Interviewer: The target is a putative pterin-4-alpha-carbinolamine dehydratase from Zhouia amylolytica: MSILSEDLIKIKLQELEYWDYIDGALHTSLDFKSFRDAFAMMTRIAFEAEAQNHHPDWSNVYNNLSIKLFTHDAGGVTEKDIKMATSIENIIKGE

The starting nanobody, numbered sequentially rather than by an antibody scheme, is: DVQLQASGGGSVQAGGSLRLSCVASQNVSTFSSLGWYRQVPGSQRERVALIFLDIIDYAGSVEGRFTISRDNAKNSIYLQMNNLKPEDSAVYYCRARKRGSYWGQGTQVTVSS

Backbone model:
């Protein structure tokens, strides 16, 4: 498990719509119509995170869900983070 | 439907300064990500500066010389560019993002030796 270079991360993010690379991590902030919708989405993402054994650093305030992805053991962004970001984006677009 | 209009480009000698402006058709506080990108012909568009919520990030090549800012009252974001170099010559684009991205039209910056 190796840290991806900033250049490679930016290339991979060109295929994604929701994510920015900032300060060594992938970031998104998403608004939903309601707290109920935000929490339901967190639950769907939680099942995917458990399936991948890779869990986000995230917070929820009312209808907002903020998600930060990085690989702590590696000290940066790895392919696991890109995979999880892609999965999260696909889950949200599928709703 | 969000429209972004970038302006402030021009020609300047190396060491000079320019300030780019980008006016949005809606309140810029509603976007989680605001940024400036640049592109030279034949190359991919590169990120220059970003505001994500309250976090600011710069490309290494411009850090210390460029400053991104926003003015919510004017629905605008700015890029102050100091100590310009010939390699900063490019078309500059502003971007705003919620889930998908909205891009402004480019404004040309030309820095001569």
């Amino acid at each position: 498990m190796s840290i991806l270079s900033e250049d490679l991360i930016k290339i991979k993010l060109q295929e994604l719509e929701y994510w920015d690379y900032i300060d060594g991590a992938l970031h998104t902030s998403l608004d939903f119509k309601s707290f109920r919708d935000a929490f339901a989405m967190m639950t769907r993402i939680a099942f995917e995170a458990e399936a991948q054994n890779h869990h986000p650093d995230w917070s929820n305030v009312y209808n907002n869900l903020s998600i930060k992805l990085f690989t702590h053991d590696a000290g940066g962004v790895t392919e696991k983070d890109i995979k999880m970001a892609t999965s999260i984006e696909n889950i949200i677009k599928g709703e | 439907d969000v429209q972004l209009q970038a302006s402030g480009g021009g020609s300047v000698q190396a060491g000079g300064s320019l300030r780019l402006s980008c006016v949005a058709s809606q309140n810029v506080s509603t976007f989680s990500s605001l940024g400036w990108y640049r592109q030279v012909p034949g190359s991919q568009r590169e990120r220059v500066a970003l505001i994500f919520l309250d976090i600011i990030d710069y490309a290494g090549s411009v850090e210390g010389r460029f400053t991104i800012s926003r003015d919510n009252a004017k629905n605008s974001i700015y890029l102050q560019m100091n100590n310009l170099k010939p390699e900063d010559s490019a078309v500059y684009y502003c971007r705003a993002r919620k889930r998908g991205s909205y891009w402004g039209q480019g404004t040309q910056v030309t820095v001569s030796s």

Designer: All structures and outcomes here are computed predictions, untested by experiment.

Interviewer: Val28Ile with Thr30Ile in the binder would impair predicted recognition of the target. True?

Designer: Not true; recognition is predicted to improve. Neither CDR1 position touches the target consistently, before or after, so contacts don't explain the gain. This mutant becomes the parent, the design we build on.

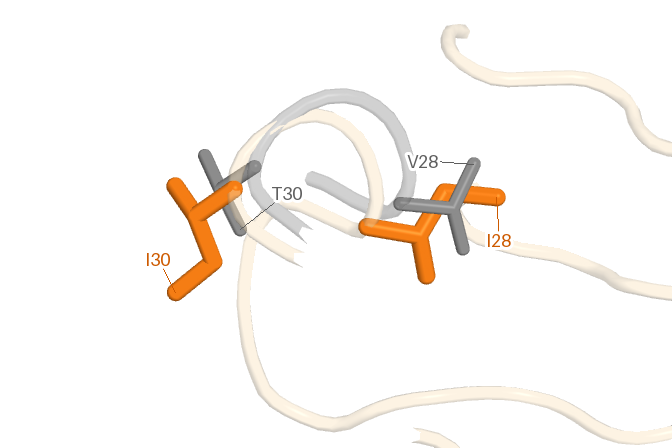
Val28Ile and Thr30Ile, with old side chains gray and new ones orange; target residues, blue in close-ups, are too distant to appear. Only one of the repeated predictions is pictured each time, with dashes for its possible hydrogen bonds; the discussion ignores those that don't recur across predictions.

Interviewer: True or false: Asp57Thr with Arg97Lys would outperform the parent in predicted binding.

Designer: False, it would underperform badly. In CDR3, Arg97 forms a salt bridge with target Asp20 and lies against Tyr18 and Trp19. Lysine pairs with target Glu17 instead, and the pose shifts, moving CDR2 position 57 from target Ile22 to Tyr18, Thr28 and Ser29.

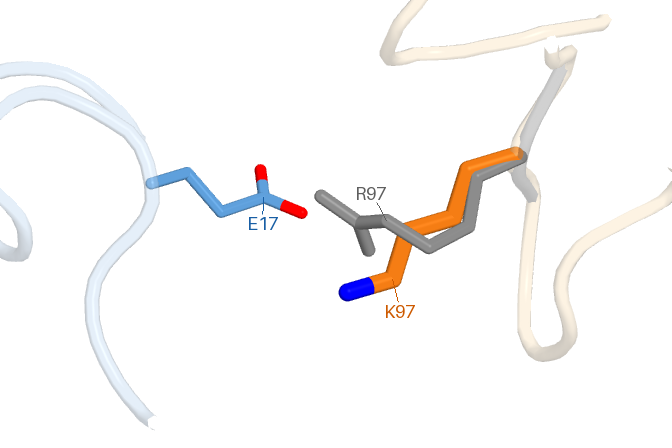
Arg97Lys beside target Glu17, with the old binder overlaid on the new pose.

Interviewer: Quick check on Ile28Val with Ser101Ala: gain, loss, or wash?

Designer: A predicted wash, so the parent stays. Position 28 still has no lasting contact, and Ala101 in CDR3 only grazes target Glu17. New framework contacts with target Gln14 bring no net benefit.

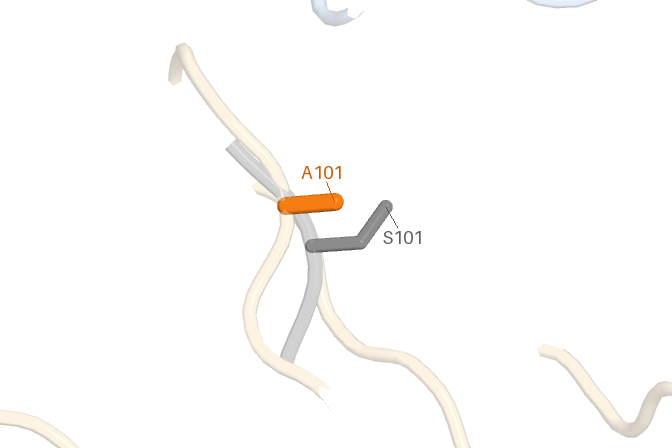
Ser101Ala, with no target residue near enough to draw.

Interviewer: Consider Ser32Asp with Ser33Thr. Does it raise, lower, or preserve predicted binding?

Designer: Lowers it sharply. In CDR1, Ser33's hydrogen bond to target Asp20 disappears, while the new Asp32 sits near target Asp31, where like charges probably repel. Either substitution could be responsible.

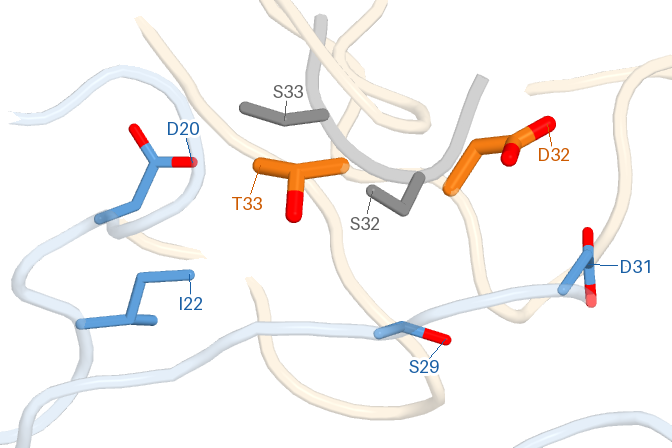
Ser33Thr and Ser32Asp with target Asp20, Ile22, Ser29 and Asp31.

Interviewer: Asp57Glu with Arg97Val would impair modelled recognition. True?

Designer: True, and severely. Valine still touches target Tyr18 but cannot replace arginine's salt bridge to Asp20, and the hydrogen bond to Tyr18's backbone goes too. Binder Glu57 bonds to the backbone of target Asp23, though close to that residue's negative charge.

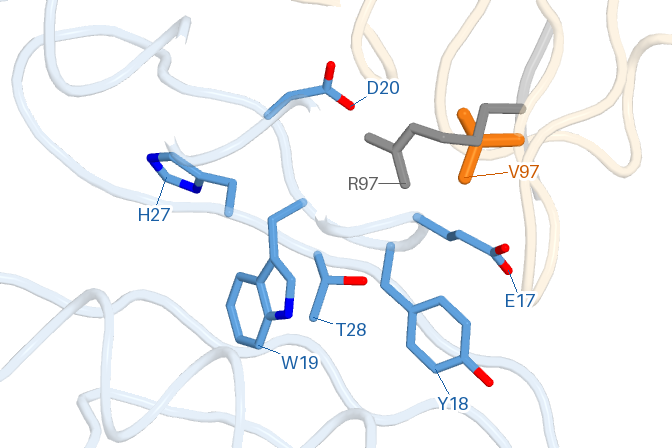
Arg97Val with target residues including Glu17, Tyr18, Trp19 and Asp20.

Interviewer: True or false: Asp57Glu with Tyr58His would beat the parent.

Designer: True, it is predicted to bind better, and both substitutions carry forward. The longer glutamate stays against target Ile22 and reaches Asp23's backbone, though it remains near the target's negative Glu6. Binder position 58 makes no regular contact either way. Since Glu57 is tolerated here, Arg97Val probably drives the previous loss.

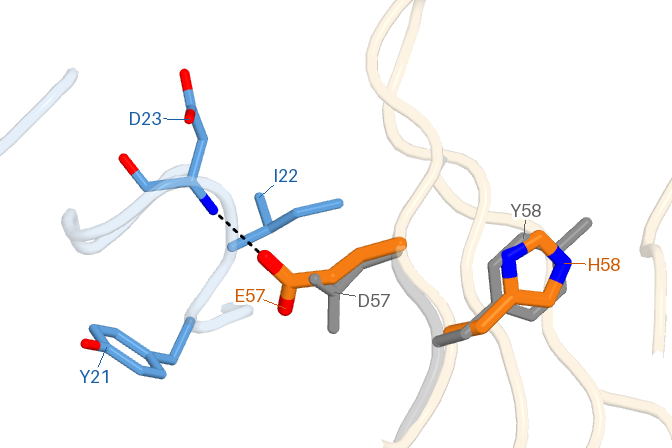
Asp57Glu and Tyr58His with target Tyr21, Ile22 and Asp23.

Interviewer: Leu53Gly with Ser101Lys: gain, loss, or wash?

Designer: A predicted gain, making this the new parent. Leu53 in CDR2 only brushes target Ser29, and neither new residue holds a contact. Binder Ser32 now settles against target Ser29, perhaps because removing leucine makes room, but neither substitution is isolated.

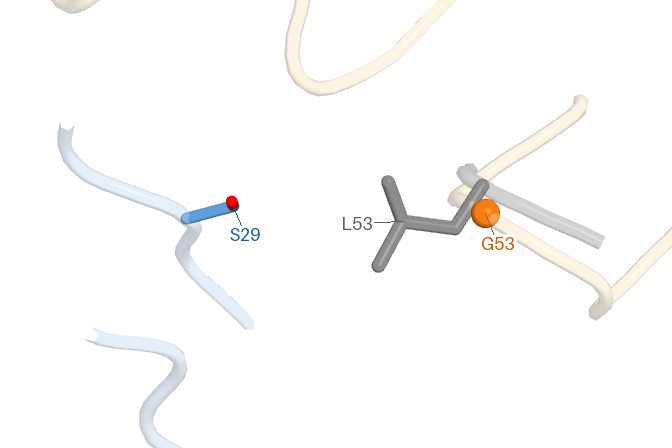
Leu53Gly with target Ser29.

Interviewer: Consider Ser33Gly with Leu50Ile. Does expected binding rise, fall, or hold?

Designer: It falls steeply. Isoleucine at CDR2 position 50 keeps leucine's contacts with target Asp20 and Ile22, whereas glycine has no hydroxyl to offer Asp20. That missing hydrogen bond is a plausible cause, though isoleucine's different branching may also matter.

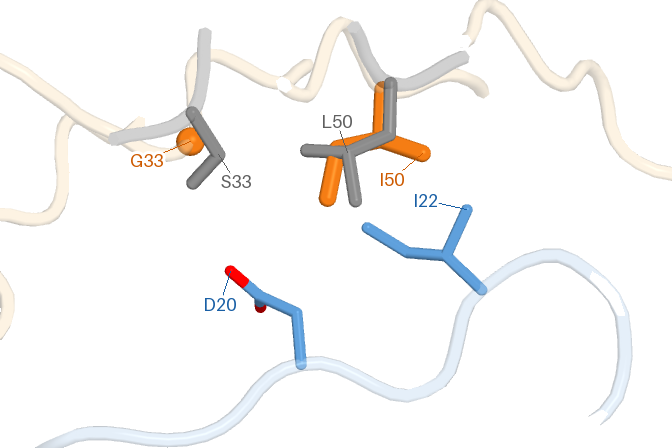
Leu50Ile and Ser33Gly with target Asp20 and Ile22.

Interviewer: Ser33Tyr with Phe52Arg would impair predicted recognition. True?

Designer: True, greatly. In the parent, Phe52 of CDR2 covers target strand residues Ile22, His27, Thr28 and Ser29. A charge there, or a bulky ring at binder position 33, may disrupt the fit, but the mutant has no reliable pose to confirm that.

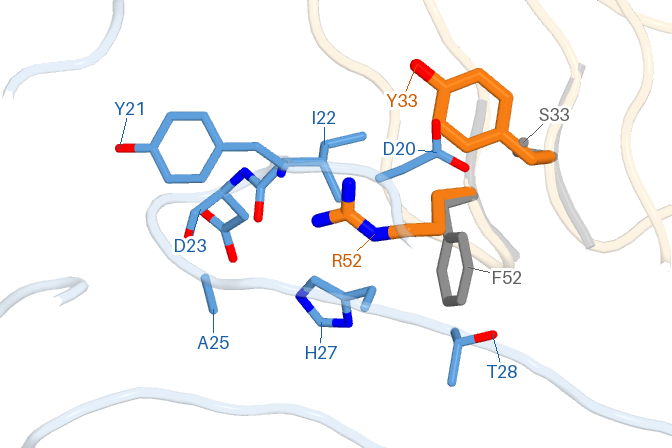
Phe52Arg and Ser33Tyr overlaid on the parent's pose, with target residues including Asp20, Ile22, His27 and Thr28.

Interviewer: True or false: Glu57Asn with Arg97His would outperform the parent.

Designer: False, it is predicted to do far worse. Histidine, shorter and mostly neutral, loses arginine's salt bridge to target Asp20 and its bonds to the Glu17 and Trp19 backbones. The binder sits differently, with its Asn57 meeting target Tyr18, Thr28 and Ser29.

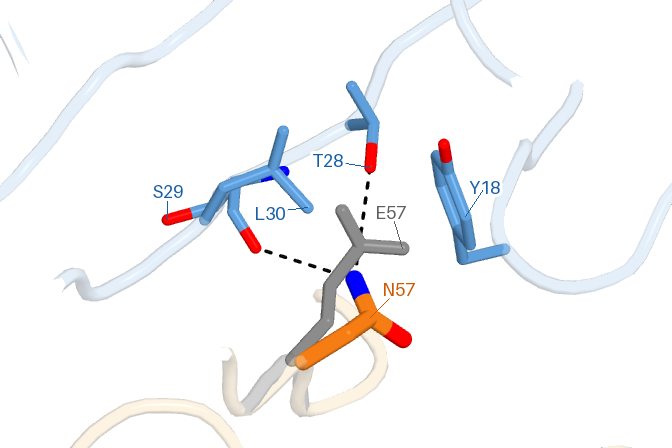
Glu57Asn with target Tyr18, Thr28, Ser29 and Leu30, the old binder overlaid on the new pose.

Interviewer: Quick check on Ser33Tyr with Gly100Arg: gain, loss, or wash?

Designer: A large predicted loss, despite a new salt bridge from Arg100 in CDR3 to target Glu17. Binder Tyr33 rests on target Asp20 and Ile22 without serine's hydrogen bond. The binder's Ser32, Leu50 and Glu57 all lose packing, which suggests crowding.

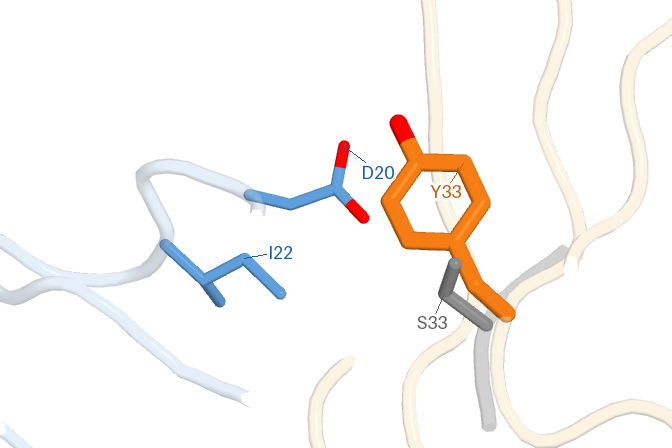
Ser33Tyr with target Asp20 and Ile22.

Interviewer: Consider Ser33Thr with Gly100Thr. Does it raise, lower, or preserve modelled binding?

Designer: Lowers it greatly. Thr33 keeps the hydrogen bond to target Asp20, and binder Thr100 lies against target Glu17 and Tyr18. However, binder Phe52 loses target Thr28 and Ser29, and binder Ser32 also leaves Ser29. Keeping the hydrogen bond is evidently not enough.

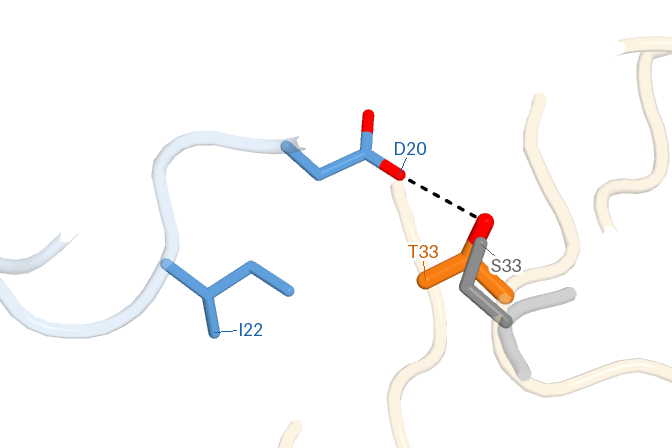
Ser33Thr with target Asp20 and Ile22.

Interviewer: Glu57Asp with Arg97Lys would impair computed recognition. True?

Designer: True, it would. Lysine keeps the salt bridge to target Asp20 this time, but loses the bond to Glu17's backbone. The binder's Asp57 no longer reaches the backbone of target Asp23. Both charges are conserved, so reach and hydrogen bonding probably matter.

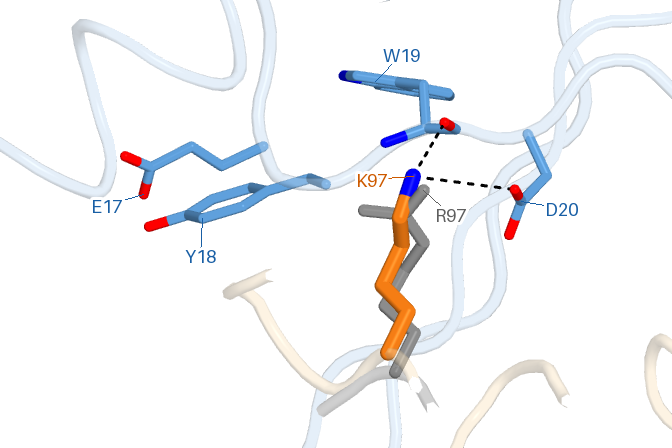
Arg97Lys with target Glu17, Tyr18, Trp19 and Asp20.

Interviewer: True or false: Ser32Leu with Arg99Leu would beat the parent.

Designer: False, it is expected to underperform. In CDR3, Arg99 lies against target Tyr18 and Leu30 and bonds to Asp31's backbone; leucine retains only Tyr18. Binder Leu32 touches target Thr28 and Ser29 while binder Phe52 loses them, possibly through competition for that surface.

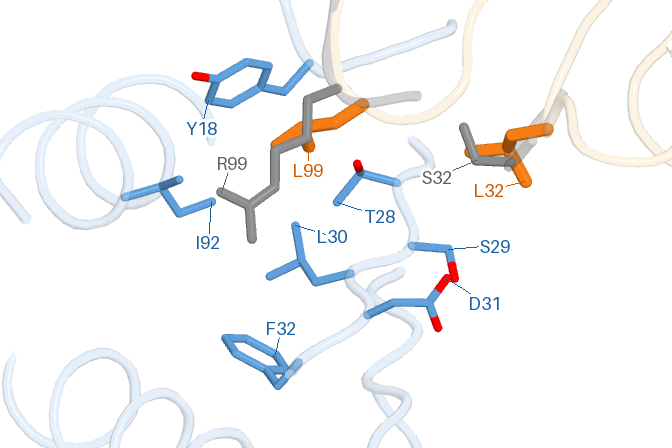
Arg99Leu and Ser32Leu with target residues including Tyr18, Thr28, Ser29, Leu30 and Asp31.

Interviewer: Ile30Val with Phe52Tyr: gain, loss, or wash?

Designer: A predicted loss. Tyrosine stays on target Ile22 and His27 but trades packing on Thr28 and Ser29 for hydrogen bonds to their backbones. Those may not repay the cost of taking its hydroxyl out of water. Binder Val30 has no persistent contact but could still contribute.

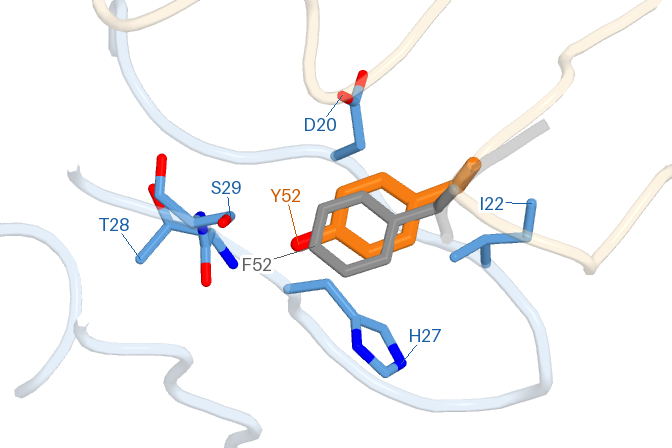
Phe52Tyr with target Asp20, Ile22, His27, Thr28 and Ser29.

Interviewer: Consider Arg99Asp with Gly100Asn. Does predicted binding rise, fall, or hold?

Designer: It falls a long way. Asp99 keeps target Tyr18 but loses Leu30 and the Asp31 backbone bond, and its charge probably suits this acidic surface poorly. Binder Asn100, like glycine, hardly meets target Glu17.

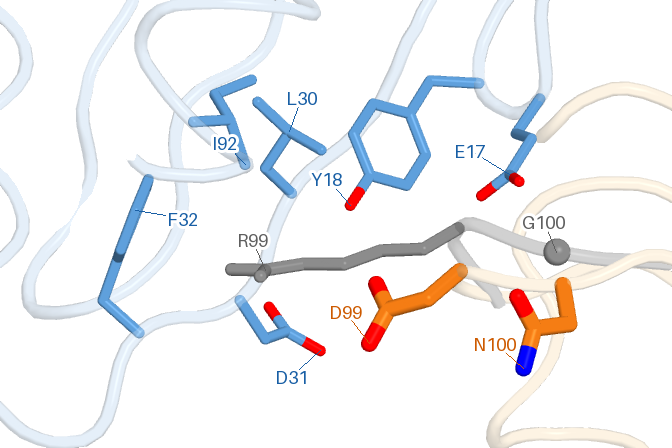
Arg99Asp and Gly100Asn with target residues including Glu17, Tyr18, Leu30 and Asp31.

Interviewer: Phe52Ala with Arg97Asn would impair modelled recognition. True?

Designer: Not true; predicted recognition stays about level, and the parent is kept. Alanine still touches target Ile22 and His27, while asparagine hydrogen-bonds to target Asp20 and Tyr18's backbone. New contacts from binder Ile30, Ser32 and Lys101 to target Asp31, Ser29 and Trp19, respectively, may offset the lost packing and salt bridge.

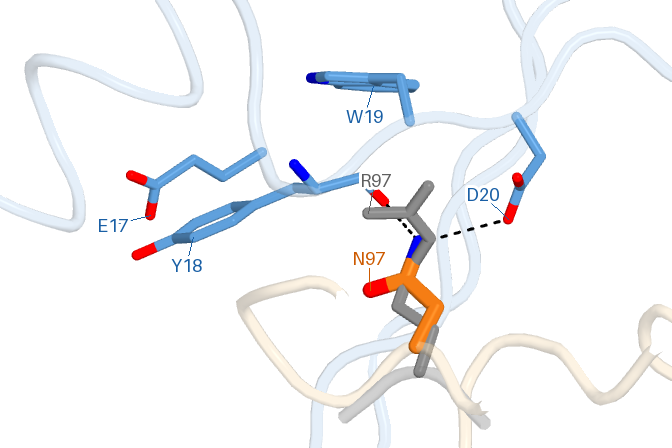
Arg97Asn with target Glu17, Tyr18, Trp19 and Asp20.

Interviewer: True or false: Arg95Lys with Arg99Leu would outperform the parent.

Designer: False, it is predicted to fall far short, with no trustworthy pose. The parent's Arg95, in CDR3, also forms a salt bridge with target Asp20. Lysine may not reproduce that geometry, but Arg99Leu could share the blame.

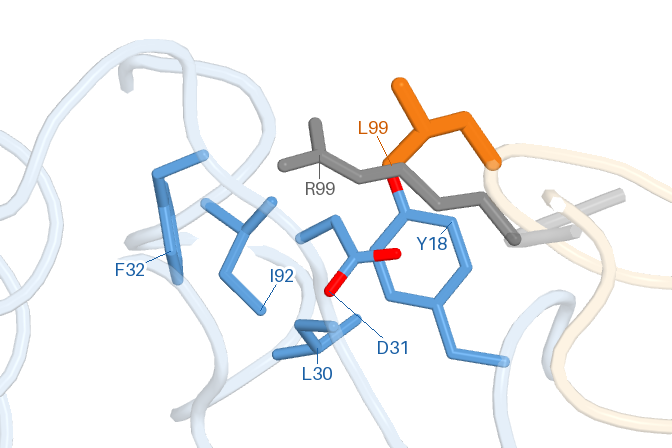
Arg99Leu with target Tyr18, Leu30, Asp31, Phe32 and Ile92.

Interviewer: Quick check on Ile30Val with Ser33Lys: gain, loss, or wash?

Designer: A heavy predicted loss. Lysine might seem a natural partner for target Asp20, but it may be too long for serine's place. The pose is too uncertain to assign contacts to either new residue.

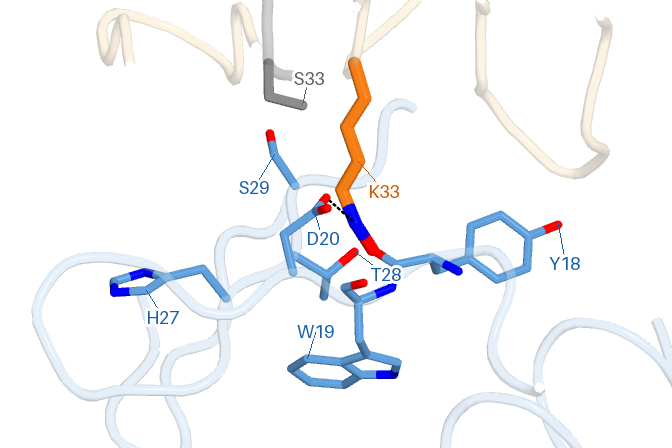
Ser33Lys with target residues including Tyr18, Trp19, Asp20 and His27.

Interviewer: Which design comes out best overall?

Designer: The one carrying Val28Ile, Thr30Ile, Leu53Gly, Asp57Glu, Tyr58His and Ser101Lys. It is predicted to bind far better than the start, with a confidently modelled interface: DVQLQASGGGSVQAGGSLRLSCVASQNISIFSSLGWYRQVPGSQRERVALIFGDIIEHAGSVEGRFTISRDNAKNSIYLQMNNLKPEDSAVYYCRARKRGKYWGQGTQVTVSS

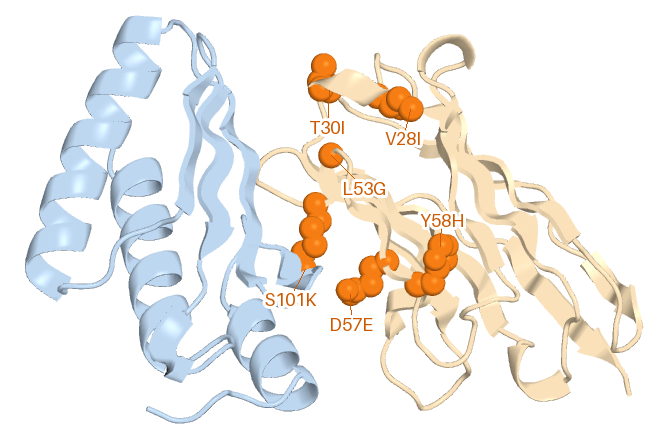
The final complex, with the target pale blue, the binder pale orange and side chains that differ from the start as orange spheres.

Interviewer: What does this target want from a binder?

Designer: The predictions favor surrounding target Asp20 with binder Ser33, Arg95 and Arg97. Position 33 appears to need a small, unbranched hydrogen-bonding side chain, since every mutant replacing serine does far worse. At 97, the large losses coincide with losing target Asp20, while asparagine, which keeps that contact, is tolerated alongside Phe52Ala.

They also favor nonpolar side chains at binder positions 50, 52 and 55 over target Ile22, a glutamate at 57 reaching target Asp23's backbone, and an arginine at 99 spanning target Tyr18, Leu30 and Asp31. Because the substitutions come in pairs, each preference is an inference.

The predicted gains come from the edges of the interface, with its center preserved. Avoid bulk at binder position 33, acidic side chains near target Asp31, and new peripheral contacts that come at the expense of those around target Asp20 and Ile22.